# Side-chain changes in a minibinder against a DUF1801 protein

The target is a DUF1801 domain-containing protein from Pararhodobacter: MGKRGGTDAVGVAIEAAPEPARAGLRALRALIHRVAAQEGVALDEGLRWGQPAFLAAKGASLRIGVPSKAMRDRADFALYVHCQTPLIAGFLQGPGAGHRVEGTRAVLFRQGETLDEAALGFLIRQALTWHAR

The starting design is a helical minibinder of 93 residues: NPLLAELRALFKQLKKASGRKRFKISILASVVVQTMMEEATEADMAELYALMDEFEKLTRKLPKKFNAEFPKEFKKAQAARKAARKAAGLGSN

In silico complex, binder last:
């Protein structure tokens, strides 16, 4: 039955986040795993820079976490992508139109926001398969 | 920004390190990143994210055995840094 007495560093980090972020971070984590399963890719989950991070063997990195202090009056949690990719631009030009973003690196969310899982699934899929093409 | 300079120095050290030394340096770098998340301007955050992406490969395939240790060591290092900076009068950016 899985983890008894084991460690889940990503889960620990999510539960240590400020209360407004926790449900959203749990939802993003679940969505990332669901998309990885749909794509048939193994997902390397862990902490990078103290943030939950997700990487497939032929993908670009995804991270989730609370935004910087400068952005916290506008967002409670975020999905981060590699800032040197066109992932955010492609998202906004396609199914993610209207989402709030921070430059080329993050999609921003508020507590209680309904996640557009189809649109975010597109972004996550592109990241997880970024180098497979 | 002295935090960015510190982070660049830590990344240089990370390139040369292996094993537990590499893990400890990655902990210190992570603490600096999170300190910037709490203190930096929006412009400094843009530079931070670019630097993190530039050095992402240094953290790829870090030994998995350290994942269990990371939360405790990170929290300890973060508390020590905060106390040291407060004692030196650097409690905010």
């Amino acid at each position: 039955m899985g983890k008894r007495g084991g460690t889940d560093a990503v889960g620990v980090a999510i539960e240590a986040a400020p209360e407004p972020a926790r449900a959203g971070l749990r939802a993003l984590r679940a969505l990332i795993h669901r998309v990885a399963a749909q794509e048939g890719v193994a997902l390397d989950e862990g902490l990078r820079w103290g943030q939950p991070a997700f990487l497939a063997a032929k993908g670009a990195s995804l991270r989730i976490g609370v935004p910087s202090k400068a952005m916290r009056d506008r967002a409670d949690f975020a999905l981060y992508v590699h800032c040197q990719t066109p992932l955010i631009a492609g998202f906004l030009q396609g199914p993610g139109a209207g989402h709030r973003v921070e430059g080329t690196r993050a999609v921003l969310f508020r507590q209680g926001e309904t996640l557009d899982e189809a649109a975010l699934g597109f972004l996550i899929r592109q990241a997880l398969t970024w180098h497979a093409r | 920004n002295p935090l960015l300079a510190e982070l660049r120095a830590l990344f240089k050290q990370l390139k040369k390190a292996s094993g537990r030394k590499r893990f400890k340096i990655s902990i210190l770098a992570s603490v600096v990143v999170q300190t910037m998340m709490e203190e930096a301007t929006e412009a400094d955050m843009a530079e931070l994210y670019a630097l993190m992406d530039e050095f992402e490969k240094l953290t790829r395939k870090l030994p998995k055995k350290f994942n269990a240790e990371f939360p405790k060591e990170f929290k300890k290092a973060q508390a020590a840094r905060k106390a040291a900076r407060k004692a030196a009068g650097l409690g905010s950016n």

The site centres on Trp49, a target loop residue surrounded by binder Phe11, Ala29, Ser30, Val33, Met52 and Thr59. The binder's second helix also reaches target Ser68, Lys69 and Arg72. Its third helix meets target Arg48, His82, Cys83 and Arg105, and its fourth rests against target Ala9 and Leu47.

All structures and effects described here are predicted, and none rests on a binding measurement. Each mutant is built from the running best, initially the starting design, and compared with it.

## Mutant 1: A29M/A46D/T59I

The model suggests that A29M/A46D/T59I leaves affinity for the target higher than before. Binder Ala46 only grazes target Arg105, whereas Asp46 forms a salt bridge with it, despite the like charge of target Glu102 nearby. Binder Met29 keeps alanine's contact with target Trp49, and Ile59 lies against target Arg48 and Trp49, although a backbone hydrogen bond to Arg48 is lost. Binder Phe55 joins the tryptophan as Phe11 leaves it. The charge pair and added nonpolar surface may both help, but their effects cannot be separated. All three changes are carried forward.

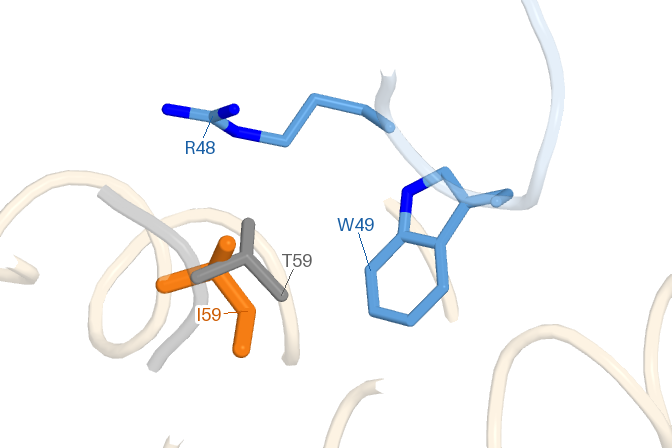
T59I beside target Arg48 and Trp49, with the old side chain gray, the new one orange and target residues blue. Each close-up shows one of several predicted models, with close polar atoms joined by dashes; only those that persist from model to model count as bonds in the text.

## Mutant 2: E56Q

Of the running best and the E56Q variant, the better predicted binder is the running best, by far. Binder Glu56, in helix 3, only brushes target Arg48, Trp49 and Ser61, yet the mutant has no reliable bound arrangement. Such light contacts do not explain the loss, though glutamine's similar size suggests that the negative charge matters.

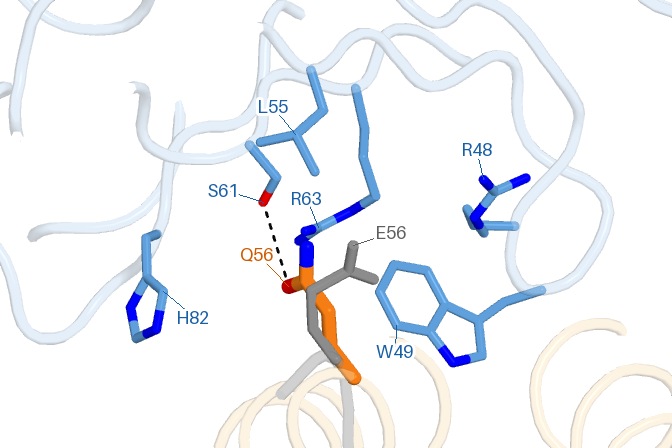
E56Q among target Arg48, Trp49, Leu55, Ser61, Arg63 and His82.

## Mutant 3: E38A/D53N/I59T

With E38A/D53N/I59T in place, the binder is predicted to fall far short of the running best. Alanine cannot keep binder Glu38's salt bridge to target Arg72. Binder Asp53, which hydrogen-bonds to the backbone of target Cys83, loses its charge, and position 59 reverts to threonine. The mutant cannot be placed with confidence, and any of these changes may contribute.

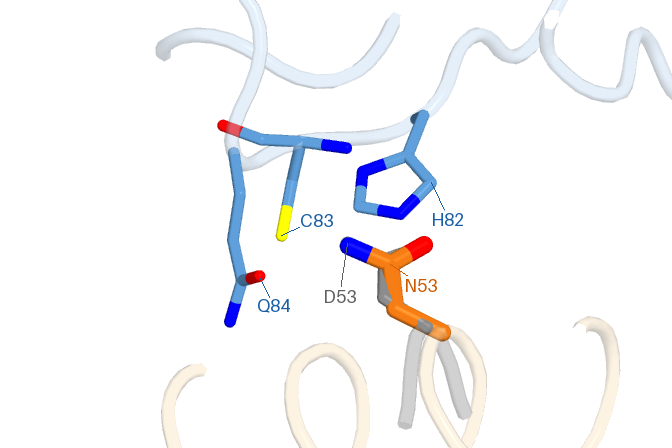
D53N near target His82, Cys83 and Gln84, with the mutant laid onto the earlier design's pose.

## Mutant 4: S26F/E38D/N67W

Set against the running best, the S26F/E38D/N67W variant is expected to bind more weakly. Binder Phe26 gains packing with target Trp49, and Asp38 keeps the salt bridge to target Arg72. At binder position 67, a hydrogen bond to the backbone of target Glu45 gives way to contact with target Arg48, which binder Ile59 no longer touches. The added aromatic packing apparently fails to repay what is disturbed.

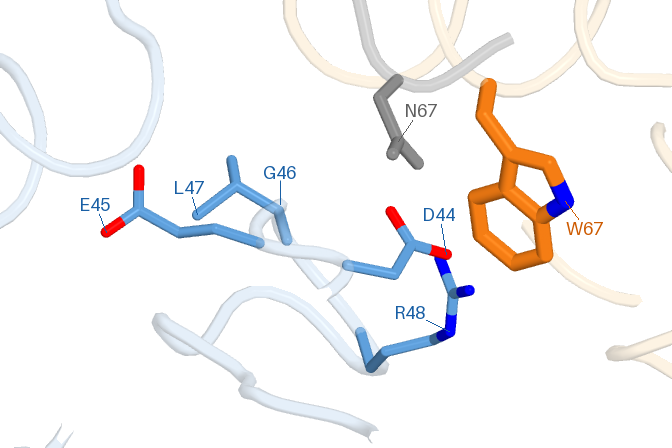
N67W alongside the target segment from Asp44 to Arg48.

## Mutant 5: V33F

The model suggests that V33F leaves affinity far lower than before. Binder Val33, in helix 2, sits against target Trp49, and with phenylalanine there no convincing complex emerges. The ring is probably too large for the space that valine fills.

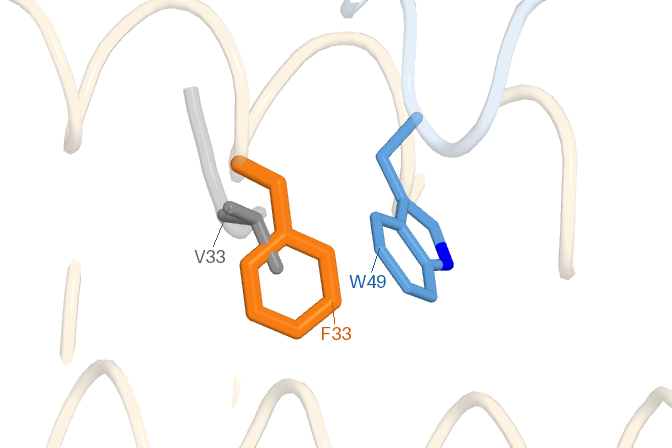
V33F next to target Trp49.

## Mutant 6: V33L

Between the running best and the V33L variant, prediction strongly favors the running best. Leucine adds just one carbon beside target Trp49, yet the binding mode again becomes uncertain. Together with V33F, this suggests that the position needs valine's compact, beta-branched shape as well as its hydrophobicity.

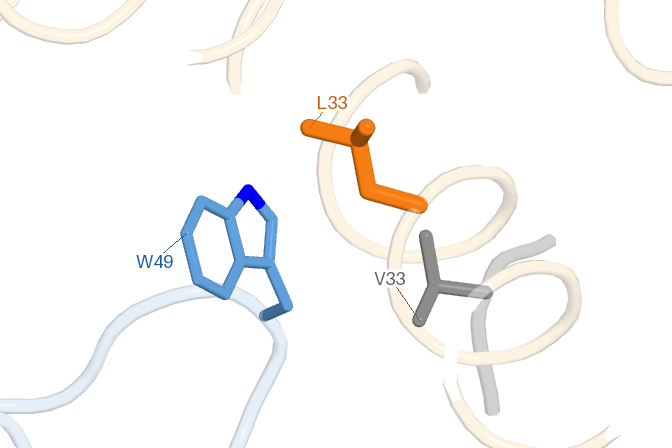
V33L next to target Trp49.

## Mutant 7: Q34Y

With Q34Y in place, the modelled binder appears roughly to match the running best. Binder Gln34 hydrogen-bonds to the backbone of target Trp49, while tyrosine finds no lasting partner. Elsewhere, binder Asp53 and Glu56 gain salt bridges to target Arg63. The hydrogen bond may be dispensable, or its loss may be offset. The change is not retained.

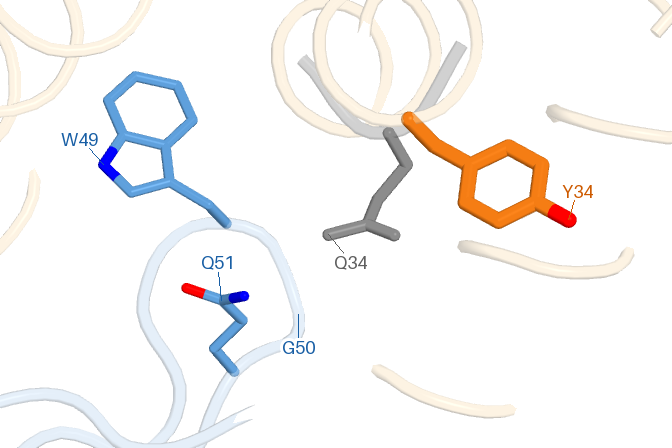
Q34Y near target Trp49, Gly50 and Gln51.

## Mutant 8: S30N/E38Q/F70V

Compared with the running best, the S30N/E38Q/F70V variant is predicted to bind far more weakly. The changes enlarge binder Ser30 beside target Trp49, neutralize the partner of target Arg72, and remove the ring that covers target Leu47 and Gly50. Each could be costly, and there is no dependable structure to help distinguish them.

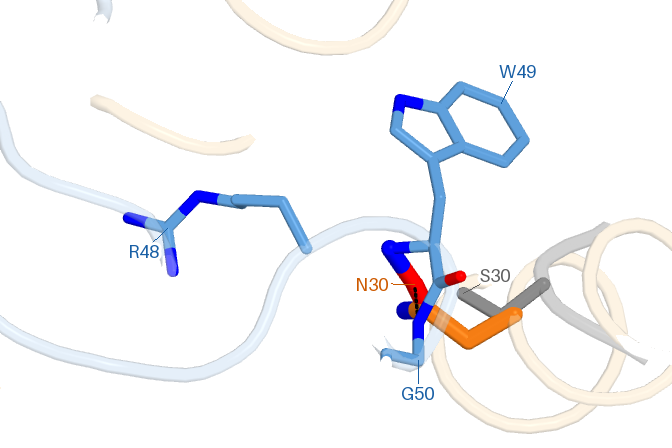
S30N beside target Arg48, Trp49 and Gly50.

## Mutant 9: E42W

The model indicates that E42W leaves affinity much lower than before. In the running best, binder Glu42 in helix 3 forms a salt bridge with target Arg74. The mutant has no well-defined position on the target, plausibly because a bulky, neutral indole cannot replace that pairing.

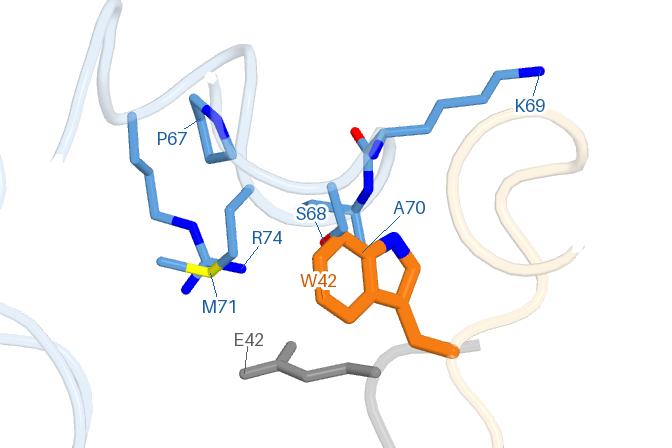
E42W near target Pro67 to Met71 and Arg74, with the mutant superimposed on the earlier design's pose.

## Mutant 10: D53L

Of the running best and the D53L variant, the running best is computed to be much the better binder. Binder Asp53 lies against target His82 and hydrogen-bonds to the backbone of target Cys83. Leucine has a similar branched outline but no side-chain oxygen, which may explain why no trustworthy complex is obtained.

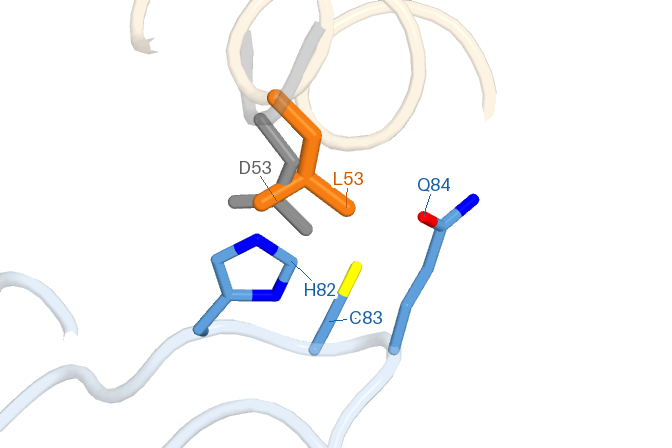
D53L beside target His82, Cys83 and Gln84.

## Mutant 11: D53I

With D53I in place, the binder is expected to underperform the running best by a wide margin. Isoleucine touches target His82 and Gln84, but the hydrogen bond to target Cys83 disappears, and binder Ile59 loses contact with target Trp49. Nonpolar packing seems a poor substitute for polar recognition of this loop.

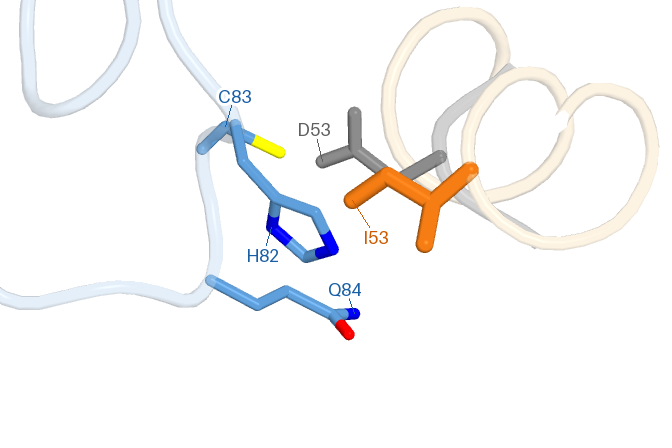
D53I beside target His82, Cys83 and Gln84.

## Mutant 12: Q34F/Y49F/R60Q

Relative to the running best, the Q34F/Y49F/R60Q variant binds more weakly in the model. Binder Phe34 loses the hydrogen bond to target Trp49. Binder Phe49 keeps target Tyr80 and Arg105 as neighbours and adds Cys83, while binder Gln60 still meets target Leu55. Since an aromatic residue at position 34 is tolerated in Q34Y, the lost hydroxyl or arginine may be responsible, but neither is tested alone.

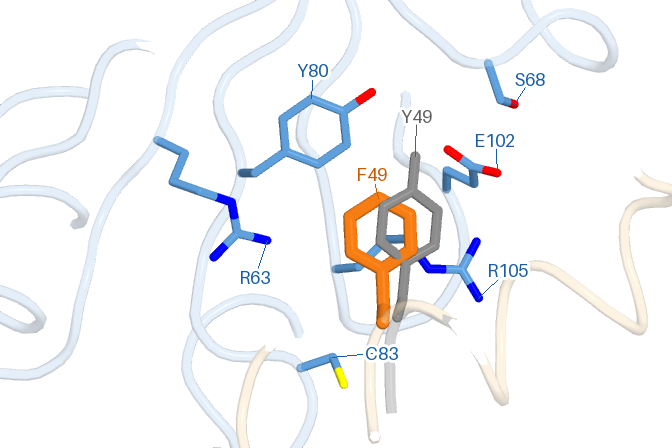
Y49F among target Arg63, Ser68, Tyr80, Cys83, Glu102 and Arg105.

## Mutant 13: L7F

The model suggests that L7F raises affinity for the target. Neither leucine nor phenylalanine at this helix 1 position holds a contact with the target, so the effect is presumably indirect, perhaps through packing between binder helices. Binder Ala50 gains a backbone hydrogen bond to target Gln84, and binder Glu56 settles against target Arg48 and Trp49. Meanwhile, binder Met29 and Ile59 release target Trp49, and binder Tyr49 leaves target Tyr80. L7F joins the running best.

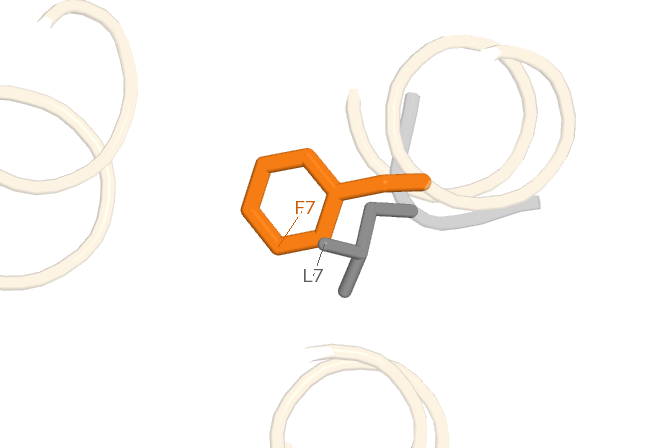
L7F in the binder, with no target residue close enough to draw.

## Mutant 14: Q34V/E42L/Y49P

Between the running best and the Q34V/E42L/Y49P variant, the far stronger predicted binder is the running best. The changes remove side chains that hydrogen-bond to target Trp49, pair with target Arg74 and lean on target Arg105. Proline may also distort helix 3 at this position. The mutant's placement is uncertain, and no single cause can be assigned.

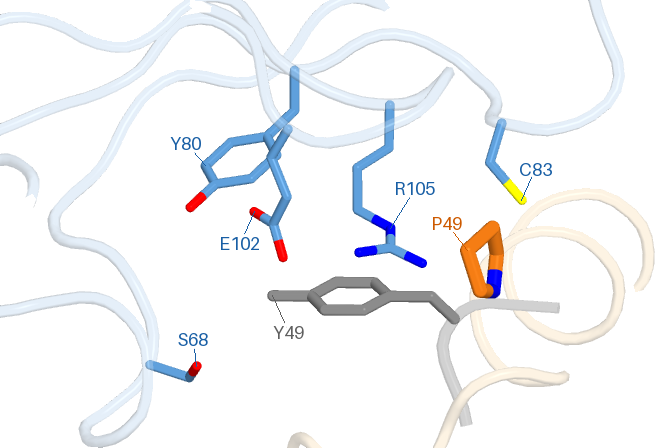
Y49P near target Ser68, Tyr80, Cys83, Glu102 and Arg105, with the mutant overlaid on the earlier design's pose.

## Mutant 15: M45V/K57T/K64T

With M45V/K57T/K64T in place, the modelled binder appears to trail far behind the running best. Binder Met45 reaches target Ser68, Lys57 reaches target His82, and Lys64 forms a salt bridge with target Asp44. Their shorter replacements make glancing contact at most, and binder Glu42 loses its bridge to target Arg74. Reduced reach and the lower helix propensity of beta-branched residues could both contribute.

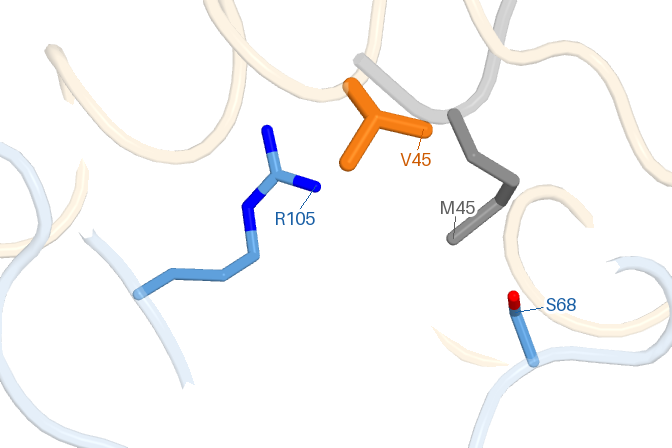
M45V near target Ser68 and Arg105.

## Mutant 16: D53N

Against the running best, the D53N variant is predicted to bind much more weakly. Binder Asp53 now hydrogen-bonds to the backbones of target Cys83 and Gln84. Asparagine bonds to target His82 and Gln84 instead, and binder Ala50 and Glu56 lose their recently gained contacts. Because the amide preserves size, this result and those for leucine and isoleucine point to a need for the carboxylate, a good acceptor for backbone NH groups.

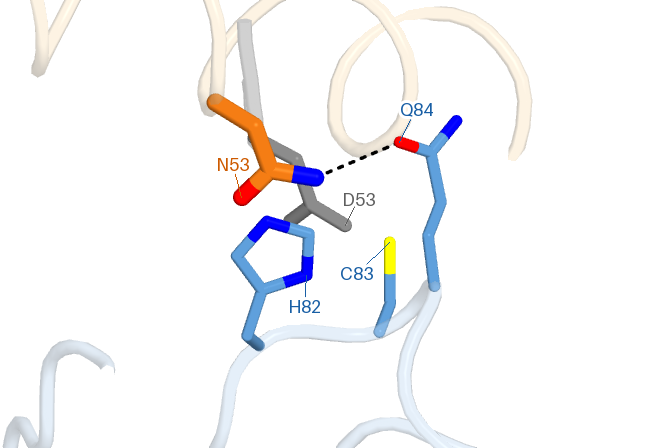
D53N beside target His82, Cys83 and Gln84.

## Mutant 17: F70Y

According to the model, F70Y leaves affinity far lower than before. Binder Tyr70, in helix 4, keeps phenylalanine's contact with target Leu47 and adds a hydrogen bond to the backbone of target Trp49. However, binder Ala50 loses its bond to target Gln84, and packing is lost between binder Asp53 and target Cys83 and between binder Glu56 and target Arg48. Accommodating the hydroxyl may shift the binder at the expense of helix 3.

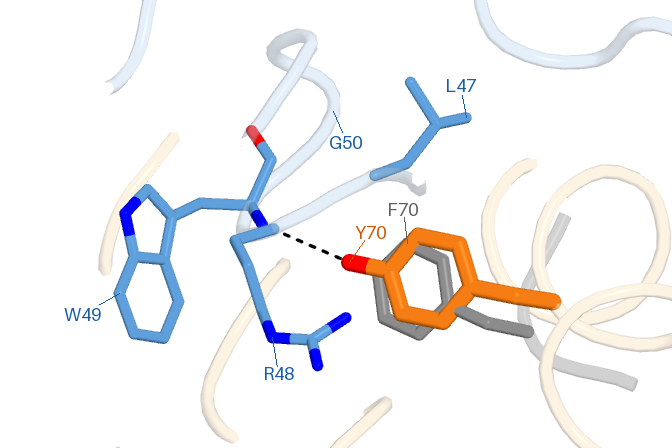
F70Y alongside target Leu47, Arg48, Trp49 and Gly50.

## Mutant 18: E42D

Of the running best and the E42D variant, the running best is expected to bind far better. Aspartate retains the charge that binder Glu42 offers target Arg74 but is one methylene shorter, and no reliable complex results. Taken with E42W, this suggests that the salt bridge requires reach as well as charge.

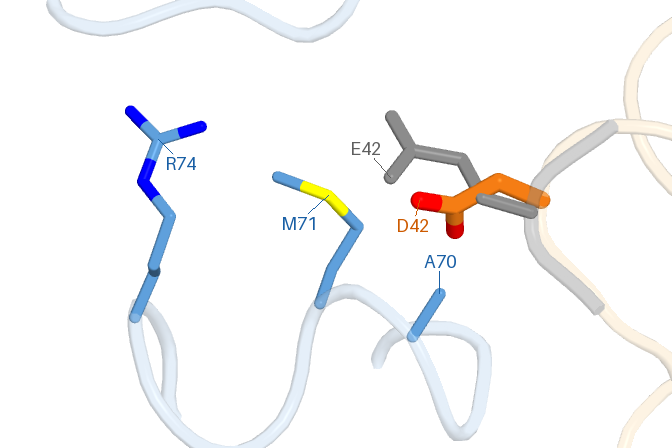
E42D near target Ala70, Met71 and Arg74.

## Mutant 19: A50P

With A50P in place, the binder is predicted to outbind the running best. Binder Ala50's backbone hydrogen bond to target Gln84 gives way to packing of the proline ring against target Cys83. Binder Asp53 loses some packing on that loop but keeps its hydrogen bonds. Binder Glu56 gains a salt bridge to target Arg63, and binder Met37 meets target Gln51. Proline often disrupts helices, but here its fit may outweigh that cost. The change is kept.

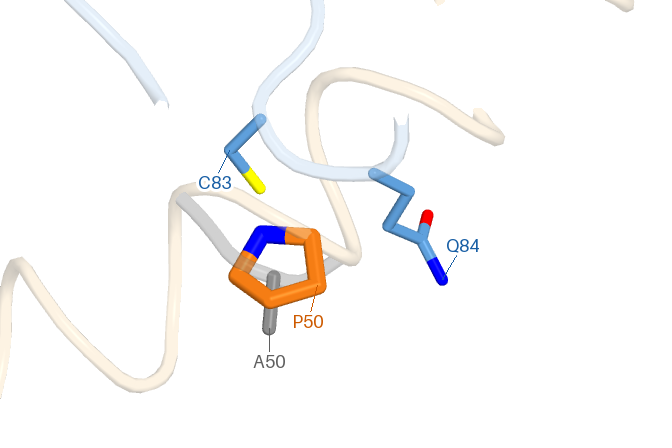
A50P beside target Cys83 and Gln84.

## The overall best: L7F/A29M/A46D/A50P/T59I

The best design in the series has this sequence: NPLLAEFRALFKQLKKASGRKRFKISILMSVVVQTMMEEATEADMDELYPLMDEFEKLIRKLPKKFNAEFPKEFKKAQAARKAARKAAGLGSN

It is predicted to bind far better than the starting design, and its interface is modelled with confidence.

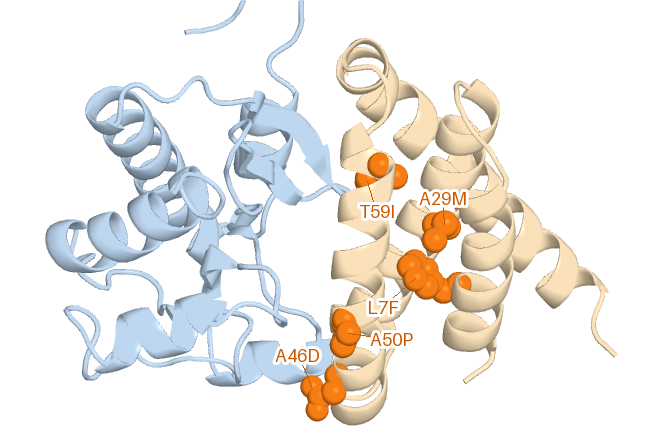
The whole final complex, with the target pale blue, the binder pale orange and side chains that differ from the start as orange spheres.

## What this target wants from a binder

The predictions favor a close-fitting, largely nonpolar enclosure for target Trp49, made by binder Ser30, Val33, Met52, Phe55 and Phe74, with Phe70 against target Leu47. They disfavor enlarging Val33 or adding a hydroxyl to Phe70, whereas binder position 34 tolerates tyrosine.

Around this enclosure, they favor precisely placed acids on the binder: Glu42 for target Arg74, Asp53 for the backbone of target Cys83 and Gln84, and Glu56 for target Arg48 and Arg63. Even the conservative changes E42D, D53N and E56Q carry large predicted penalties. Binder Glu38, Asp46 and Lys64 pair with target Arg72, Arg105 and Asp44, respectively, and binder Met45 reaches target Ser68, although these positions are varied only in combination.

Finally, the predictions favor phenylalanine at binder position 7, away from the interface, and proline at position 50, against target Cys83. Added bulk or a new hydrogen bond is best avoided where it unsettles the polar contacts of helix 3.